Designing a minibinder for a phage tail assembly protein

The target is a phage tail assembly protein from Arcobacteraceae.

Target sequence: MSNTVKLKAKLDDVIIELEGELKVGGKPVSKIIMRQPLIKDIKLVNHIEDEIENNATLIANLTGHTVEEIESLPTHIFEALIEGLQSFQSSKEVMS

Starting binder sequence: LYELMVRELRTLIYLLERARTRRMERQLIRFGRRMMRIMRRIMRAEEGGETEETERLEDQMLVLIQDIRTNVFAIRRELNQ

A model of the two together, with the target as the first chain:
Amino acid sequence: MSNTVKLKAKLDDVIIELEGELKVGGKPVSKIIMRQPLIKDIKLVNHIEDEIENNATLIANLTGHTVEEIESLPTHIFEALIEGLQSFQSSKEVMS
Amino acid sequence: LYELMVRELRTLIYLLERARTRRMERQLIRFGRRMMRIMRRIMRAEEGGETEETERLEDQMLVLIQDIRTNVFAIRRELNQ
């Protein structure tokens, strides 16, 4: 069972479940769902020089939230989303 | 695309000079090697006039550059702890 968590993130959406009543855009949110990025998603943000804004904008597009909403998240939630982006990177890259 | 590659390579070198752990060092070196490998494949495809292969490889480079930018965020935060 524990091995399927890594494979699930590789094959499916990343789901971050929030404890408590975190509000995103003034609305209570219990989870954030992030789909796998497509090359066109990357092309939409490749011009952004600031790494935080670059990642936040990509995450916003993948989650259906606004950049302001993503940048207003508690830092540990934002870091979990960054880890989610890292999980989409190929497992073959882990071996090289 | 070239300007993005140069910027990220400079960032990788900067962080490599400041790496505090072997894990961080290996990760940064691996990214650099992957960039160089794809770049060499692009050069070879361009020399052979393989337009579709060149475009495919440039897309792979864009994906790699985004992977680097995501991991660099995590590395910078770790270095600031």
């Amino acid at each position: 069972m524990s091995n399927t968590v890594k494979l699930k993130a590789k094959l499916d959406d990343v789901i971050i479940e929030l404890e408590g009543e975190l509000k995103v855009g003034g609305k209570p949110v219990s989870k954030i769902i992030m789909r796998q990025p497509l090359i066109k998603d990357i092309k939409l943000v490749n011009h952004i020089e600031d790494e935080i804004e670059n990642n936040a904008t990509l995450i916003a597009n993948l989650t259906g939230h606004t950049v302001e909403e993503i940048e207003s998240l508690p830092t540990h939630i934002f870091e979990a989303l960054i880890e989610g982006l890292q999980s989409f990177q190929s497992s073959k890259e882990v071996m090289s | 695309l070239y300007e993005l590659m140069v910027r990220e390579l400079r960032t990788l070198i900067y962080l490599l000079e400041r790496a505090r752990t072997r894990r961080m060092e290996r990760q940064l070196i691996r990214f650099g090697r992957r960039m160089m490998r794809i770049m060499r494949r692009i050069m070879r495809a361009e020399e052979g006039g393989e337009t579709e292969e060149t475009e495919r490889l440039e897309d792979q480079m864009l994906v790699l550059i985004q992977d680097i930018r995501t991991n660099v965020f995590a590395i910078r935060r770790e270095l600031n702890q």

All structures and binding effects here are computed rather than measured, so they may be mistaken.

Problem: On the binder's third helix, R77 rests against target E79 and forms a salt bridge with it. Is the R77->H design likely to gain or lose affinity?

Solution: It is predicted to lose a great deal, and no reliable bound arrangement emerges. Histidine is shorter than arginine and mostly uncharged, so it probably cannot maintain the salt bridge. The starting binder remains the parent sequence, the best so far and the basis for new mutations.

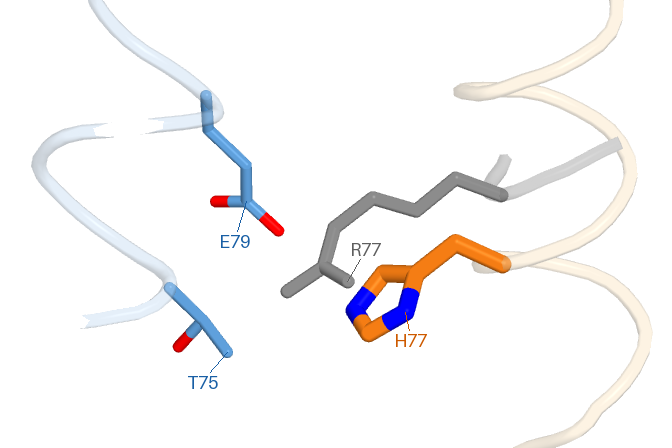
R77->H near target T75 and E79, with the old side chain in gray, the new one in orange and target residues in blue. Each close-up shows one of several predicted models, with close polar atoms joined by dashes; only those that persist from model to model count as bonds in the text.

Problem: Binder R34, on the second helix, grazes target E93, while binder R76 forms a salt bridge with target E51. Explain briefly how R34->K/R76->E changes binding.

Solution: It severely erodes predicted binding and leaves the binder's placement uncertain. Lysine preserves the charge at position 34, whereas glutamate at 76 would face another acid. Repulsion is plausible, though neither mutation is tested alone.

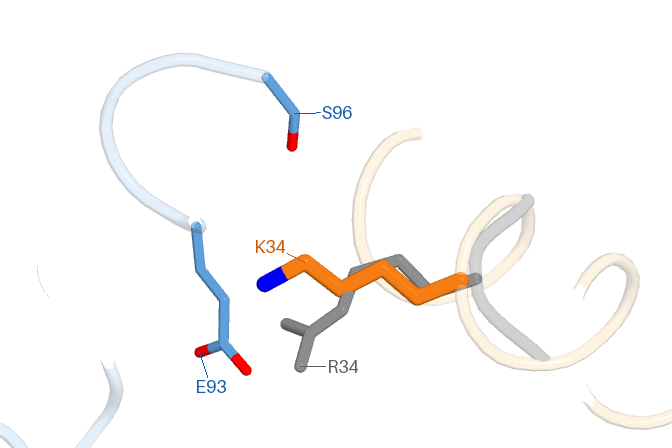
R34->K near target E93 and S96, overlaid on the parent's pose.

Problem: Binder F73 sits against a hydrophobic patch of target I52, F78 and I82, and binder R77 pairs with target E79. Is F73->Y/R77->Y enhancing, neutral or detrimental for affinity?

Solution: Strongly detrimental, by prediction, with no trustworthy complex to inspect. Tyrosine at 77 cannot supply a positive charge, which may explain the loss, but the pair does not reveal the separate effect of the hydroxyl added at 73.

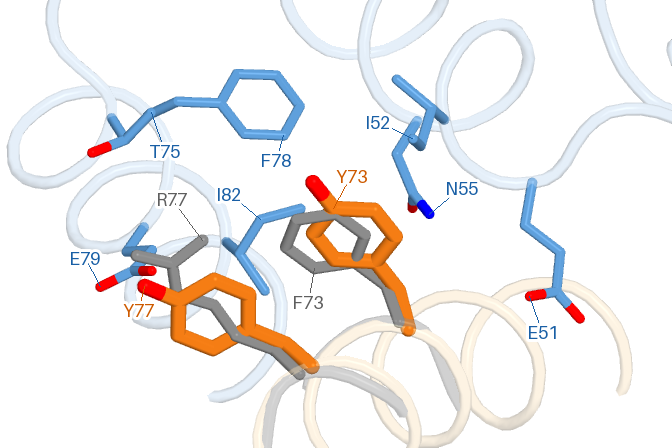
F73->Y/R77->Y overlaid on the parent's pose, near target I52, F78, E79 and I82.

Problem: Binder L62 touches target K43, and binder R76 pairs with target E51. Binder R69 hydrogen-bonds to the target backbone at N46 and I48 and also contacts N54 and N55. After L62->A/R69->Y/R76->H, how well does the design bind?

Solution: Probably far less well, and it finds no convincing position on the target. Packing, backbone hydrogen bonds and a salt bridge are all put at risk together, so the blame cannot be assigned.

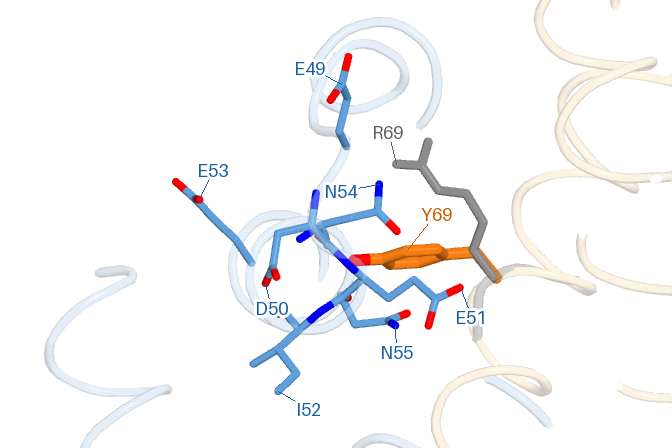
R69->Y overlaid on the parent's pose, near target E49, E51, N54 and N55.

Problem: Binder R30 brushes target E93 and S96. Binder T70 hydrogen-bonds to target N55 and leans on L85. How does R30->L/T70->V stack up against the parent sequence?

Solution: Behind it in predicted binding. L30 makes no lasting target contact, and V70 keeps target L85 but lacks the hydroxyl that bonded to N55. Either that loss or the removal of a positive charge near target E93 could matter.

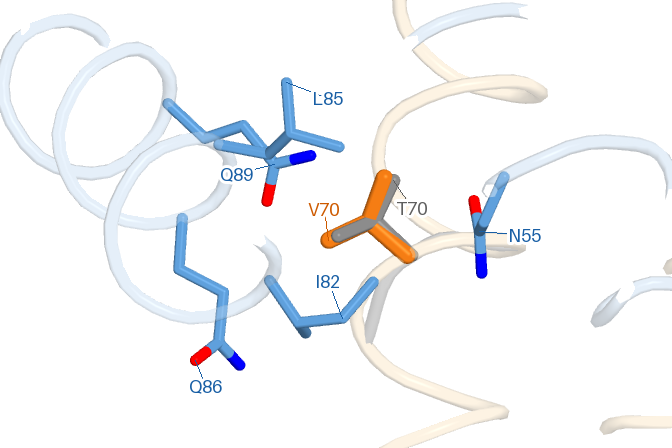
T70->V among target N55, I82, L85, Q86 and Q89.

Problem: L4, on the binder's first helix, lies against target N46. True or false: L4->E strengthens binding.

Solution: False; predicted binding gets much weaker, and the new contacts cannot be placed reliably. Glutamate may pack less well than leucine, and it adds negative charge to a helix already close to target E49 and E51.

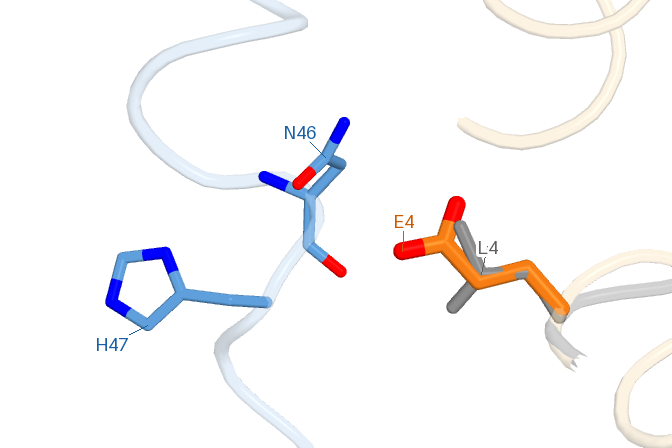
L4->E beside target N46 and H47, overlaid on the parent's pose.

Problem: The parent sequence still has T70, touching target N55 and L85. Assess whether T70->V alone is likely to gain or lose affinity.

Solution: Likely neither; predicted affinity holds. The similarly sized valine retains the contact with target L85, while binder Q66 picks up a hydrogen bond to target N55, perhaps compensating for the missing hydroxyl. This suggests that R30->L, alone or in combination, lies behind the earlier pair's decline.

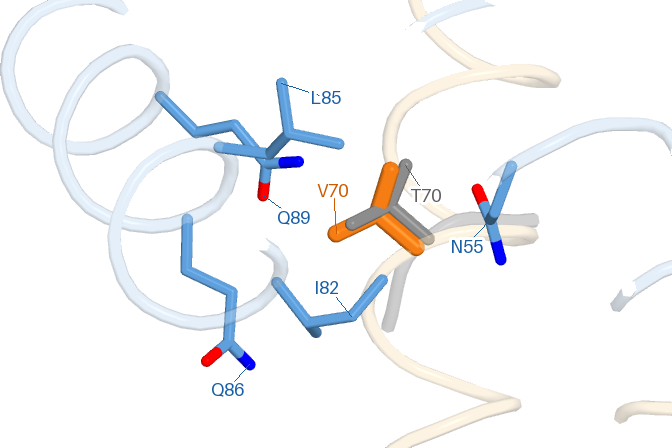
T70->V with target N55, L85 and neighboring residues.

Problem: Binder R30 and R34 lightly touch target E93, with R30 also reaching S96. Binder F73 covers target I52, F78 and I82. How does R30->M/R34->V/F73->M change binding?

Solution: It sharply erodes computed binding, and no dependable complex forms. Replacing a broad ring with flexible methionine may loosen the hydrophobic packing, but two positive charges disappear at the same time.

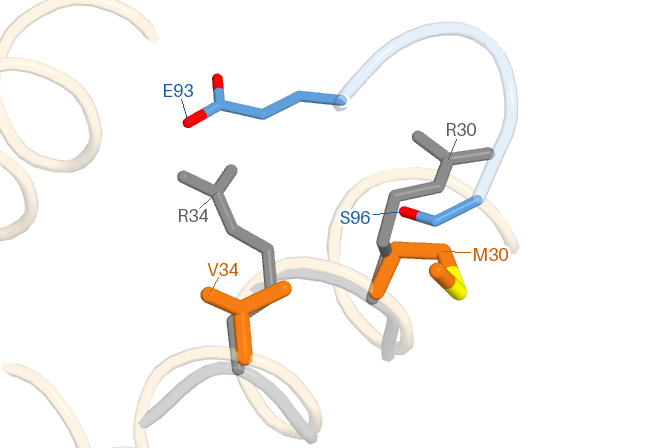
R30->M/R34->V overlaid on the parent's pose, near target E93 and S96.

Problem: Binder N71 hydrogen-bonds to target Q86 and Q89, and binder R34 skims target E93. Classify R34->K/N71->Y as enhancing, neutral or detrimental.

Solution: Detrimental, with a large predicted loss and no well-defined binding geometry. A bulky tyrosine may not fit where a small polar group meets two glutamines, although a contribution from R34->K cannot be excluded.

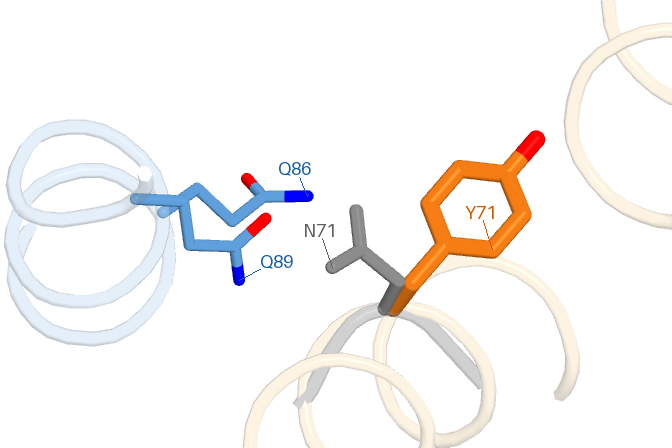
N71->Y beside target Q86 and Q89, overlaid on the parent's pose.

Problem: Binder L4 meets target N46, binder T70 meets target N55 and L85, and binder F73 occupies the hydrophobic patch. After L4->F/T70->I/F73->A, how well does the design bind?

Solution: Probably much less well than before, with its position on the target unresolved. Alanine would leave much of the patch uncovered, and the larger side chains at 4 and 70 might also crowd the interface.

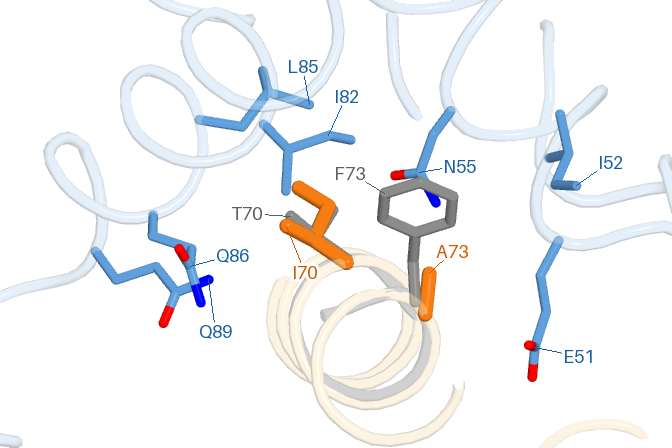
T70->I/F73->A overlaid on the parent's pose, near target I52, N55, I82 and L85.

Problem: Binder F73 presses its ring against target I52, F78 and I82. How does F73->K compare with the parent sequence on binding?

Solution: Far behind it in the prediction, which offers no credible bound structure. Lysine probably suits this patch poorly because it removes the ring and brings a charge toward nonpolar side chains.

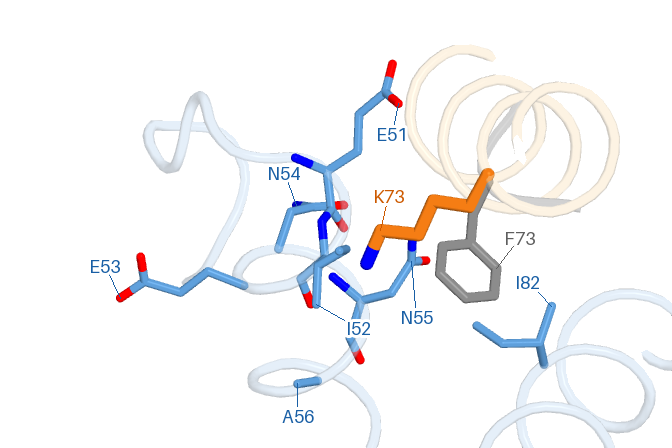
F73->K overlaid on the parent's pose, near target E51, I52, N55 and I82.

Problem: Binder Q60 has no consistent target contact, F73 lies on the target's hydrophobic patch, and A74 just reaches target Q86. True or false: Q60->L/F73->Y/A74->V strengthens binding.

Solution: True, predicted binding improves. Y73 keeps the packing against target I52, F78 and I82, V74 grazes target I82 and Q86, and L60 has no regular partner. These small contact changes do not explain the gain or single out a mutation. Tyrosine can evidently fit at 73, which casts suspicion on R77->Y in the earlier pair. This design becomes the parent sequence.

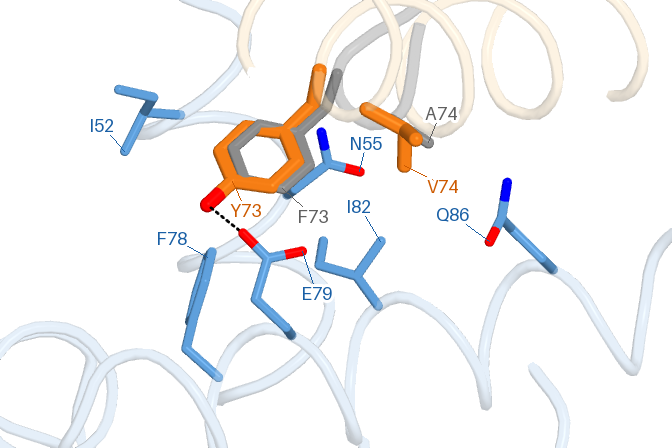
F73->Y/A74->V with target I52, F78, I82 and Q86.

Problem: In the new parent sequence, R69 hydrogen-bonds to the target backbone at N46, I48 and E49, touches target N54, and bonds through its own backbone to target N55. Is R69->K likely to gain or lose affinity?

Solution: It is predicted to gain. K69 gives up the bond to target N46, keeps the other contacts and adds packing against target E51. Binder Q66 also gains a hydrogen bond to target N55. The slimmer lysine may fit this loop better while still offering a positive group to its backbone oxygens. K69 is carried forward.

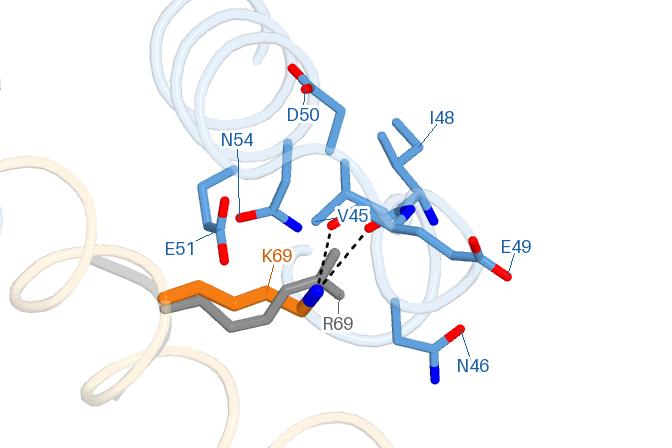
R69->K among target N46, I48, E49, E51 and N54.

Problem: Binder L62 rests on target K43, while binder K69 engages target I48, E49, E51, N54 and N55. Explain briefly how L62->M/K69->R changes binding.

Solution: It erodes predicted binding. M62 still touches target K43. R69 regains target N46 but loses E49 and E51. Elsewhere, binder Q66 loses its bond to target N55, and binder R77 adds packing against target E79. Undoing the favorable lysine is the simplest explanation, though methionine's effect is not isolated. The parent sequence keeps L62 and K69.

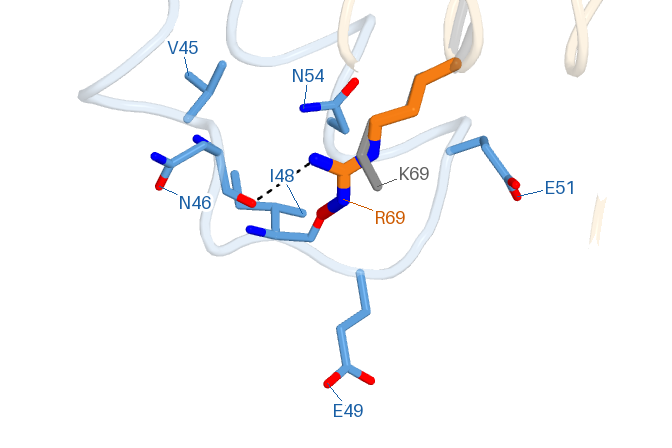
K69->R with target N46, I48, E49, E51 and N54.

Problem: Binder R7 lies against target E49 in a salt bridge, and binder R77 forms another with target E79. Is R7->L/R77->M enhancing, neutral or detrimental?

Solution: Highly detrimental to modelled affinity. L7 still touches target E49, but M77 has no stable partner, the binder shifts, and its Q66 loses the bond to target N55. Removing both salt bridges probably drives the decline, in unknown shares. The parent sequence stands.

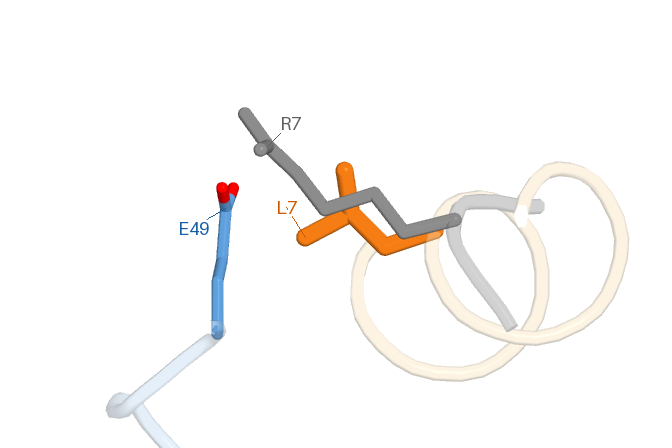
R7->L beside target E49.

Problem: Binder D67 touches target Q89, bonds to it through the binder backbone, and forms a salt bridge with target K92. Binder N71 hydrogen-bonds to target Q86 and Q89. After D67->Y/N71->D, how well does the design bind?

Solution: Far better than before, by prediction. Y67 gives up the salt bridge but keeps the Q89 contacts, lies against target V94 and M95, and hydrogen-bonds to the target backbone at S90 and S91. D71 retains both glutamine partners. Binder R34 now touches target M95 and bonds to its backbone, and binder R41 pairs with target E93, although binder Q66 loses its bond to target N55. A broader grip on the target's C-terminal end probably explains the gain, with neither mutation tested alone. Both are kept.

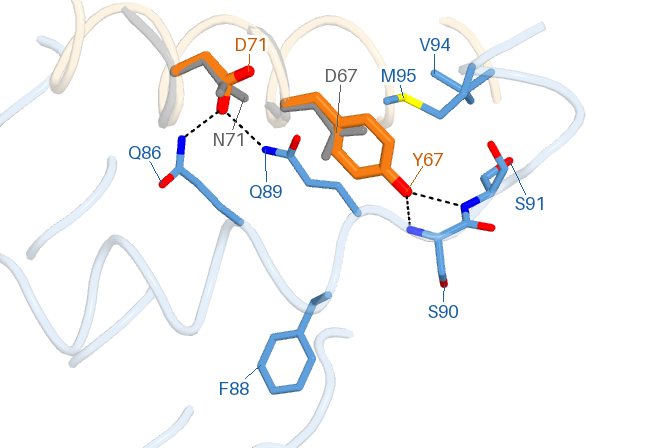
D67->Y/N71->D with target Q86, Q89, S90, S91, V94 and M95.

This last design is the best overall. It carries Q60->L/D67->Y/R69->K/N71->D/F73->Y/A74->V and is predicted to bind far better than the starting binder, with a confidently modelled interface.

Final binder sequence: LYELMVRELRTLIYLLERARTRRMERQLIRFGRRMMRIMRRIMRAEEGGETEETERLEDLMLVLIQYIKTDVYVIRRELNQ

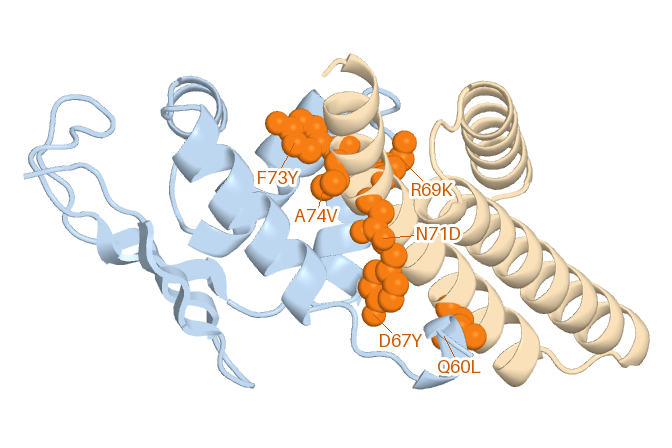
The final complex, with the target in pale blue, the binder in pale orange and side chains that differ from the start as orange spheres.

The predictions favor a binder whose third helix carries most of the interface. They favor an aromatic ring at 73 against target I52, F78 and I82, and lysine over arginine at 69 beside the target backbone at I48 and E49. Tyrosine at 67 together with aspartate at 71 suits the target stretch from Q86 to M95, where binder L60, V63 and L64 also gather around target V94. Position 70 accepts threonine or valine against target L85, at least in the starting binder.

Around this center, the favored design meets the target's acids with arginines: binder R7 with target E49, R76 with E51, R77 with E79, and R41 and R56 with E93. The predictions argue against histidine at 77, glutamate at 4 and lysine at 73. Less directly, since the evidence comes from combined mutations, they discourage removing or reversing the positive charges at 7, 30 and 76, replacing the ring at 73 with alanine or methionine, and placing a bulky ring at 69 or 71.